The surface this nanobody covers is a stretch of strands and adjoining loops on a DUF3630 family protein from Leptospira, where charged side chains lie among aromatic and aliphatic ones. The structures and binding changes described here all come from computer prediction, and none has been measured in the lab.

Target: MLNKYMEVIISSKSDLVTFNLVAKLLLQNFEIEFISKTNGLDQSYYDFIFQKNKYTLHREHFIGISLLYEIENEDIVQLVKKIKNNILE

Starting nanobody: EVQLVESGGGLVQAGGSLGLSCSASGLTVSLAINGWYRQAPGKQREFVARIQTGGSTDYADTVKGRFTISRDNAKNTVYLQMNSLKPEDTAVYYCSSLTRSLRRYWGQGTLVTVSS

Residues are numbered sequentially along each chain, without an antibody numbering scheme. Mutations are always in the nanobody, and each round is compared with the running best, initially the starting design.

Problem: In the nanobody, Q52 packs against target M6 and hydrogen-bonds to the E7 backbone, T99 grazes target Y5, and L102 rests on target Y45, hydrogen-bonding to it through its backbone. What does Q52W+T99D+L102R do?

Solution: The variant is predicted to bind far more weakly and is discarded. It has no reliable pose, so its contacts are unknown, but tryptophan may be too bulky beside the target's strand.

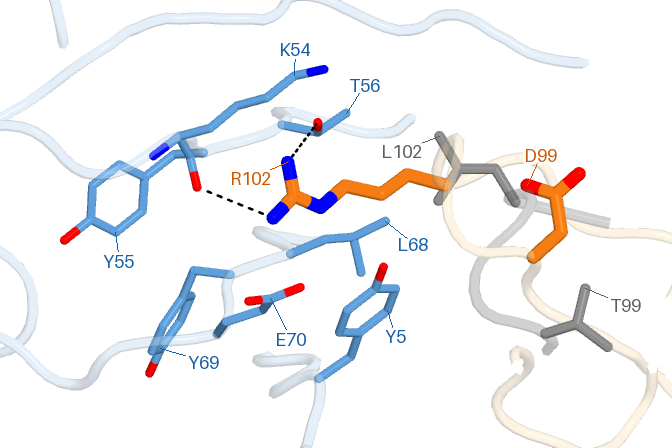
L102R and T99D near target Y5, T56 and L68, with old side chains gray, new ones orange and target residues blue. Dashes in these pictures mark polar contacts in a single prediction; the discussion ignores those that don't recur across predictions.

Problem: T53 in CDR2 hydrogen-bonds to the backbone of target N3 and Y5. R100 in CDR3 lies against Y5 and forms a salt bridge with target E70. How does Q52M+T53E+R100N fare?

Solution: Predicted binding is much weaker, with no dependable placement. Methionine lacks glutamine's hydrogen-bonding amide and asparagine cannot form a salt bridge, so several anchors probably go at once.

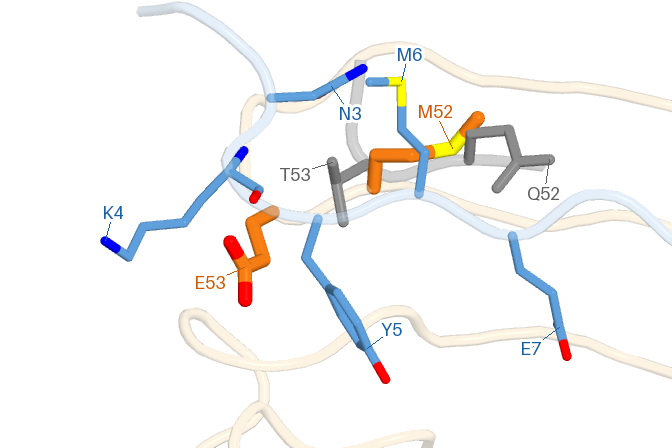
T53E and Q52M beside target N3 through E7.

Problem: R104 in CDR3 pairs with target E7 and E60 and leans on I63. What follows from T53A+R100P+R104Q?

Solution: The design is expected to bind far more weakly, and its position is uncertain. Removing two positive charges that face target glutamates is a plausible cause.

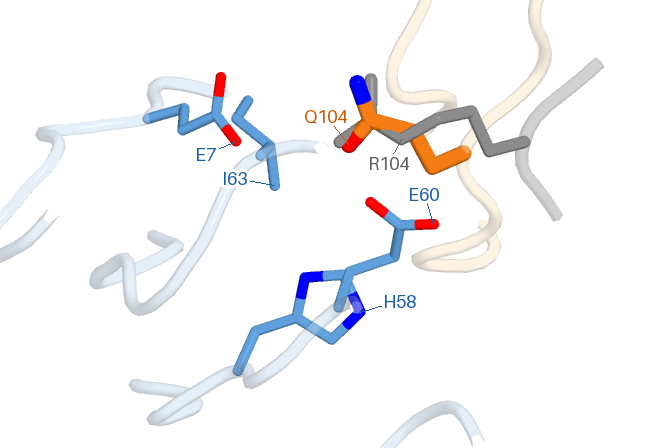
R104Q with target E7, E60 and I63.

Problem: S101 makes no lasting contact with the target, while its neighbor L102 sits on target Y45. What about S101D+L102R?

Solution: This pair is predicted to bind far more tightly and becomes the running best. R102 keeps the packing and backbone hydrogen bond with Y45, and adds a salt bridge to target D47 and a hydrogen bond to target T56. Arginine's long stem can stand in for leucine while its tip reaches polar partners. D101 makes no steady contact, so R102 is the likelier contributor, though neither is tested alone. The first round's loss then probably comes from Q52W or T99D.

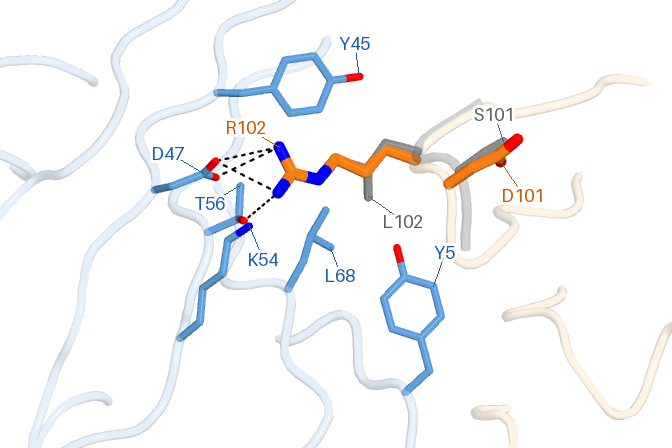
L102R and S101D near target Y45, D47 and T56.

Problem: R50 in CDR2 packs on target I9 and, like R104, forms a salt bridge with target E7. How does R50Y+R104Q change things?

Solution: Modelled binding weakens sharply, and no clear pose emerges. With both arginines gone, E7 may be left at the interface without a countercharge.

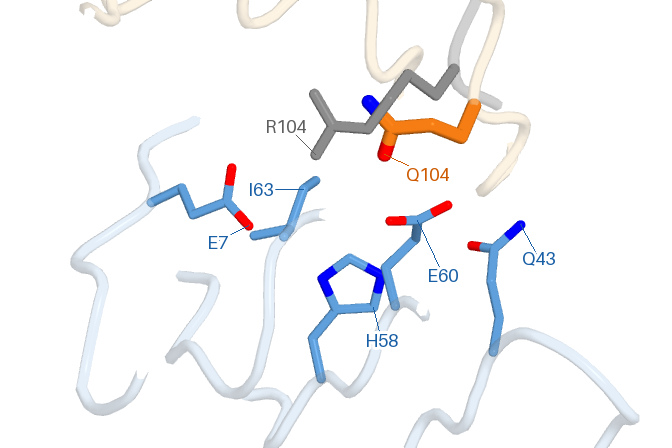
R104Q near target E7, H58, E60 and I63.

Problem: G54 only brushes target K4, and L98 packs among target Y5, E7 and L68. What happens with R50Y+G54D+L98V?

Solution: The variant is predicted to bind much more weakly, so none of it is kept. Y50 still touches E7 and I9, but a hydrogen bond replaces the salt bridge, and the shorter V98 reaches only Y5. D54 gains a salt bridge with K4, and R100 a hydrogen bond to the target's N3 backbone. The losses apparently outweigh these gains.

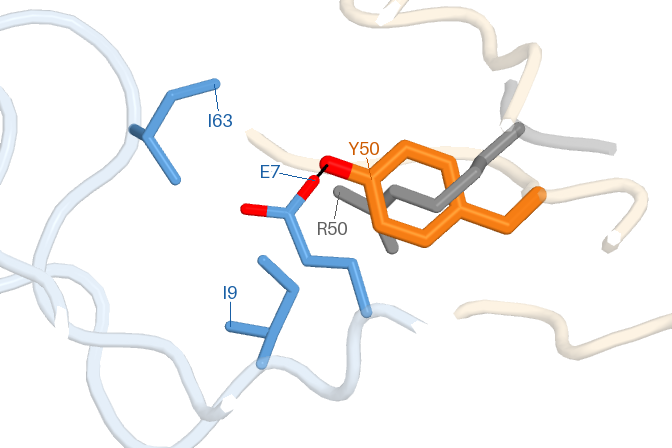
R50Y with target E7, I9 and I63.

Problem: L98 fills the space beside target Y5 and L68, and R102 engages target Y45, D47 and T56. What is the effect of L98Q+R102L?

Solution: Far weaker binding is predicted, without a trustworthy pose. Leucine cannot pair with D47, yet the starting design docks with L102. That suggests polar glutamine also suits the largely greasy site at 98 poorly.

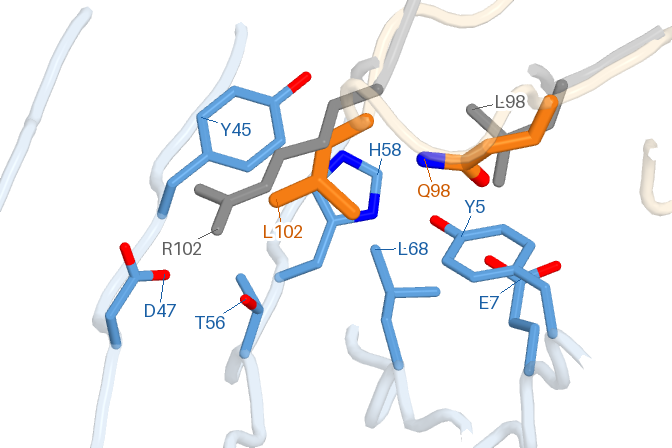
R102L and L98Q near target Y5, Y45, D47 and L68.

Problem: Q52 holds the backbone of target E7, and R104 pairs with its side chain. Where does Q52F+R104P lead?

Solution: It leads to much weaker predicted binding and no settled pose. Neither new side chain can supply those polar bonds, and proline may also distort CDR3.

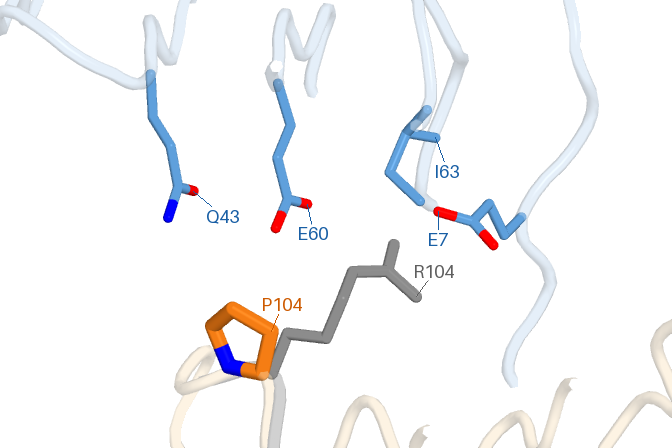
R104P, laid onto the earlier design's pose, near target E7, E60 and I63.

Problem: R100 pairs with target E70, and R102 with target D47. How does R100F+R102E compare?

Solution: The computed binding is far weaker, and the nanobody cannot be placed reliably. Phenylalanine has no charge to offer E70, while glutamate would probably repel D47.

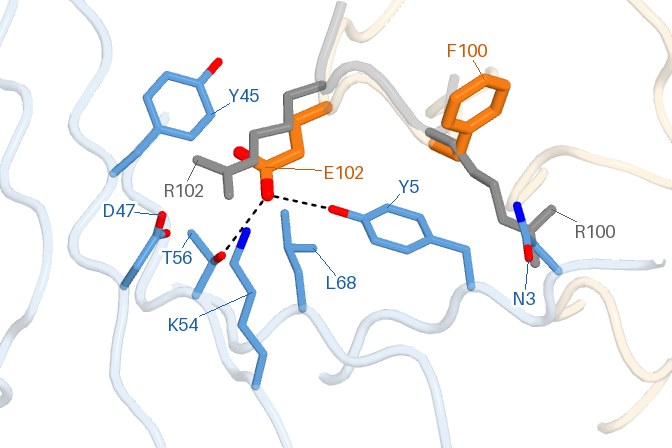
R102E and R100F near target Y5, Y45 and D47.

Problem: I33 in CDR1 lies across target Y5, M6 and E7, the same stretch that R50 and Q52 contact. What does I33K+R50W+Q52Y bring?

Solution: This design is expected to bind far more weakly, with its pose unresolved. Two large rings and a partly buried lysine could crowd the target's strand.

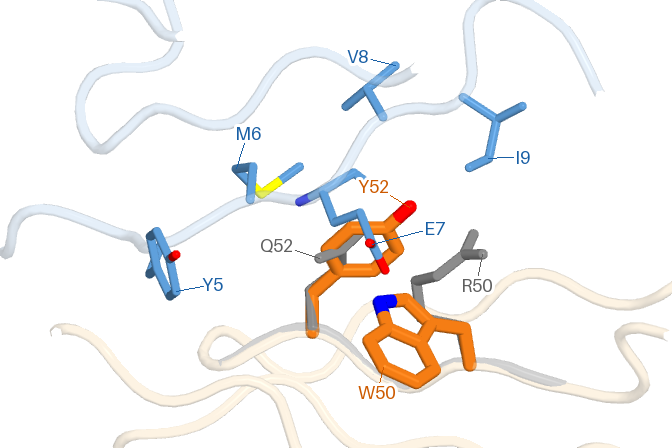
R50W and Q52Y, laid onto the earlier design's pose, beside target Y5 through I9.

Problem: T53, T99 and R100 all touch target Y5, though T99 does so only lightly. What comes of T53D+T99G+R100S?

Solution: Predicted binding drops steeply, and no convincing complex forms. The small residues in CDR3 probably leave Y5 less covered and target E70 unpaired.

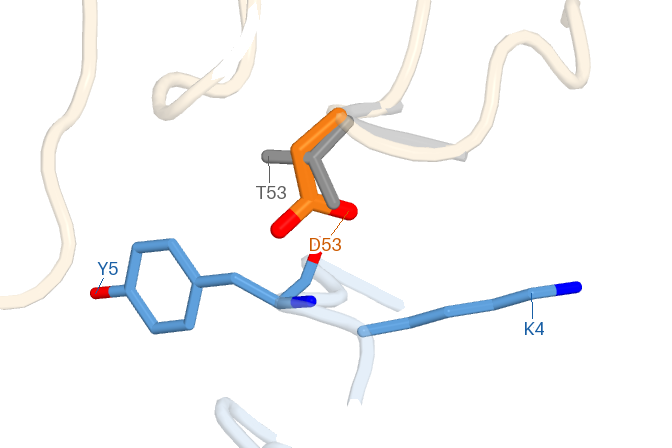
T53D, laid onto the earlier design's pose, next to target K4 and Y5.

Problem: I33, T53 and R100 each pack against target Y5. What is the outcome of I33V+T53F+R100H?

Solution: The variant is predicted to bind far more weakly. V33 retains only target M6, F53 rests on K4 and loses the hydrogen bond to Y5's backbone, and H100 merely skims N3 and Y5, with no salt bridge to E70. The grip around Y5 seems to come undone.

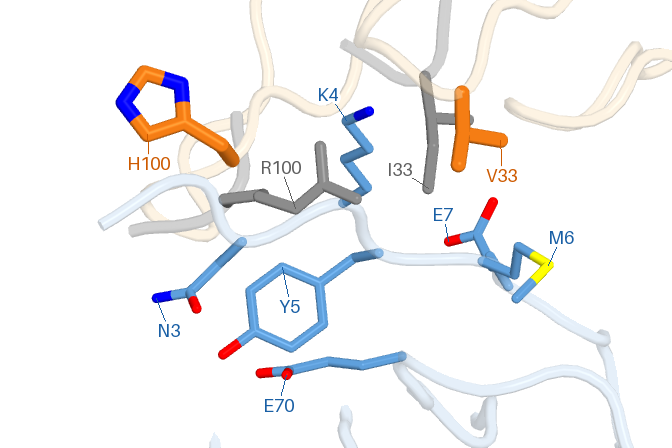
R100H and I33V with target N3, Y5, M6, E7 and E70.

Problem: Besides packing, T53 bonds to the backbone of target Y5 and R100 to target E70. What does T53L+R100H do?

Solution: It is predicted to bind more weakly, a plain loss though smaller than the previous one. L53 and H100 both pack on Y5, but the hydrogen bond and salt bridge are gone. Covering the ring apparently does not make up for them.

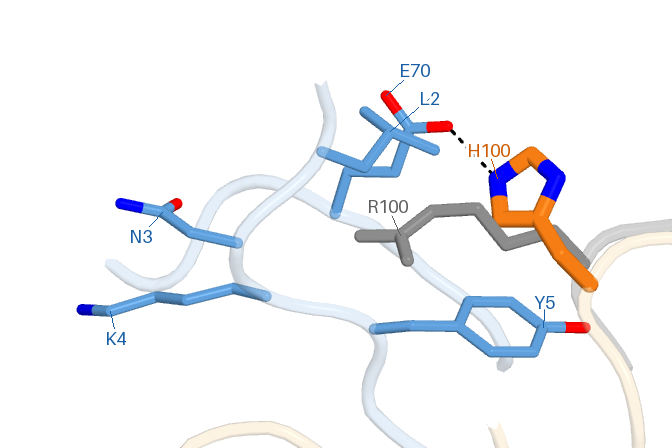
R100H near target Y5 and E70.

Problem: Q52 lies on target M6, and R104 sits by target E7 and E60. How does Q52K+R104E turn out?

Solution: Much weaker binding is predicted, with no firm pose. Glutamate at 104 would face two like charges, which lysine at 52 seems unable to offset.

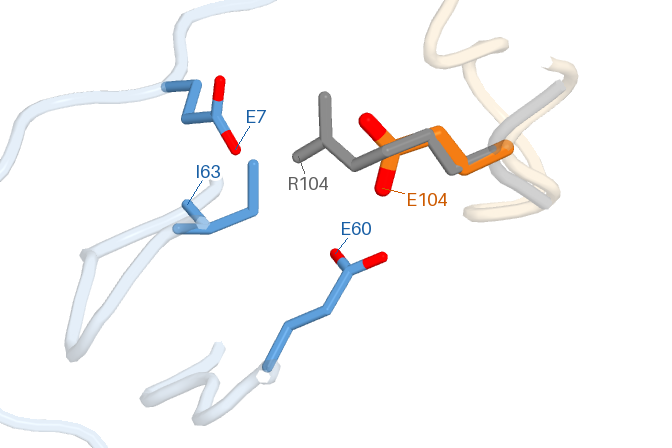
R104E, laid onto the earlier design's pose, with target E7, E60 and I63.

Problem: L31 in CDR1 and D58 in CDR2 have no steady target contacts, and G54 just reaches target K4. What about L31S+G54D+D58N?

Solution: The design is predicted to bind more tightly, and all three mutations join the running best. D54 packs on K4 and forms a salt bridge with it, and R100 gains a hydrogen bond to the target's N3 backbone. S31 grazes target L2 and Y5, while N58 has no steady contact. The new charge pair is the most visible explanation, though it is not isolated. It also appears in the weaker R50Y+G54D+L98V, so it probably helps only when the central contacts are intact.

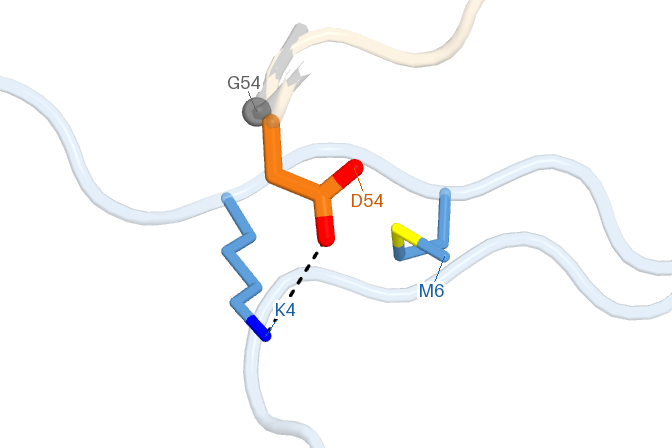
G54D beside target K4 and M6.

Problem: R50 pairs with target E7, and T53 packs on target Y5. R100 now touches target L2 and Y5, bonds to the N3 and K4 backbone, and pairs with E70. What follows from R50W+T53G+R100K?

Solution: Modelled binding is far weaker. W50 keeps the packing but loses the salt bridge, and G53 holds Y5 only backbone to backbone. K100 retains Y5 and E70 but gives up the rest, perhaps because lysine lacks arginine's broad hydrogen-bonding tip. The nanobody's S30 and D54 gain backbone hydrogen bonds to target N3, but D54 lets go of K4.

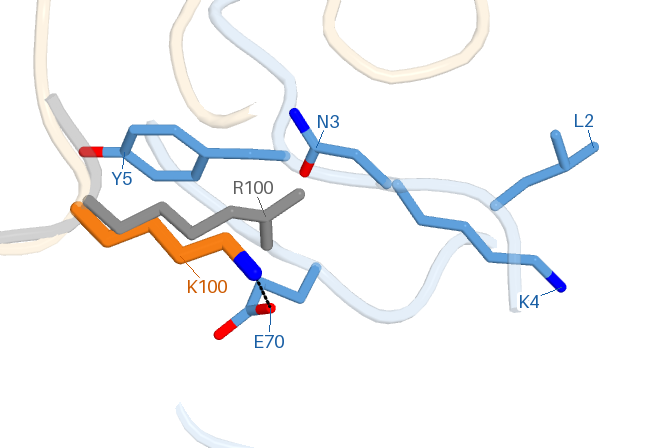
R100K with target L2, N3, K4, Y5 and E70.

Problem: Q52 bonds to the target's E7 backbone, while R100 and R104 meet its glutamates. How does Q52P+R100L+R104Y fare?

Solution: It is expected to bind much more weakly and finds no reliable pose. The replacements carry no charge, and proline may disturb CDR2 as well.

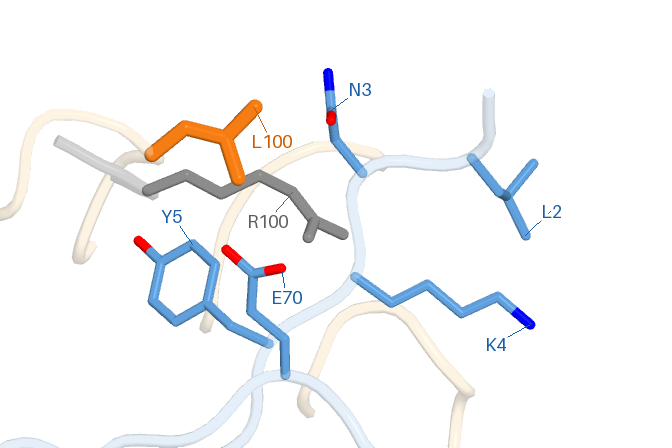
R100L near target L2, Y5 and E70.

Problem: D54 pairs with target K4, the nanobody's S56 lightly touches target M6, and R104 spans target E7 and E60. What does D54R+S56G+R104K do?

Solution: Predicted binding is far weaker, and the pose is in doubt. R54 would probably repel K4, and lysine at 104 may not span both glutamates as arginine does.

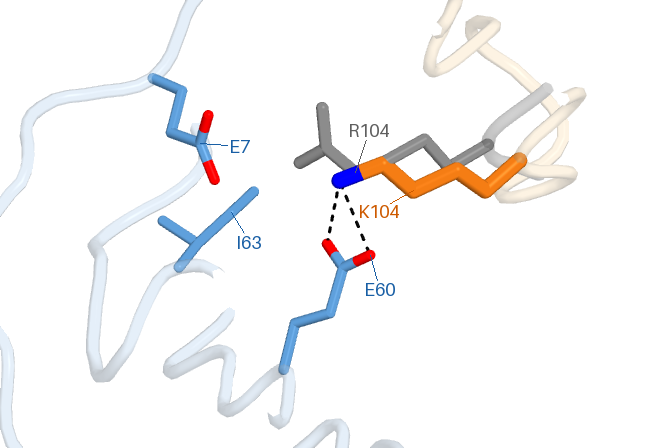
R104K with target E7, E60 and I63.

The best design overall carries L31S+G54D+D58N+S101D+L102R. It has a confidently modelled interface and is predicted to bind far more tightly than the start.

Final nanobody: EVQLVESGGGLVQAGGSLGLSCSASGLTVSSAINGWYRQAPGKQREFVARIQTDGSTNYADTVKGRFTISRDNAKNTVYLQMNSLKPEDTAVYYCSSLTRDRRRYWGQGTLVTVSS

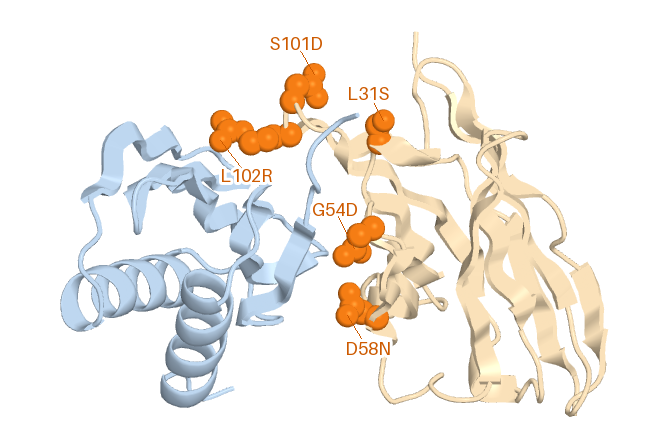
The final complex, with the target pale blue, the nanobody pale orange and side chains that differ from the start as orange spheres.

The predictions favor a binder that matches this target's charges: arginine at 50 for target E7, at 104 for E7 and E60, at 100 for E70 and at 102 for D47, with aspartate at 54 for K4. Along target Y5, M6 and E7, they favor modest polar side chains, Q52 and T53, that bond to the backbone, supported by aliphatic I33 and L98. The nanobody's framework residues Y37, R45 and W106 cover target F62 and I63, though they are never varied.

Since every round changes several residues, these preferences are inferences. The predictions argue against neutralizing or reversing the paired charges, putting bulky rings at 50, 52 or 53, and shortening the side chains at 33 or 98. They favor keeping that center intact and adding complementary charges around its edge.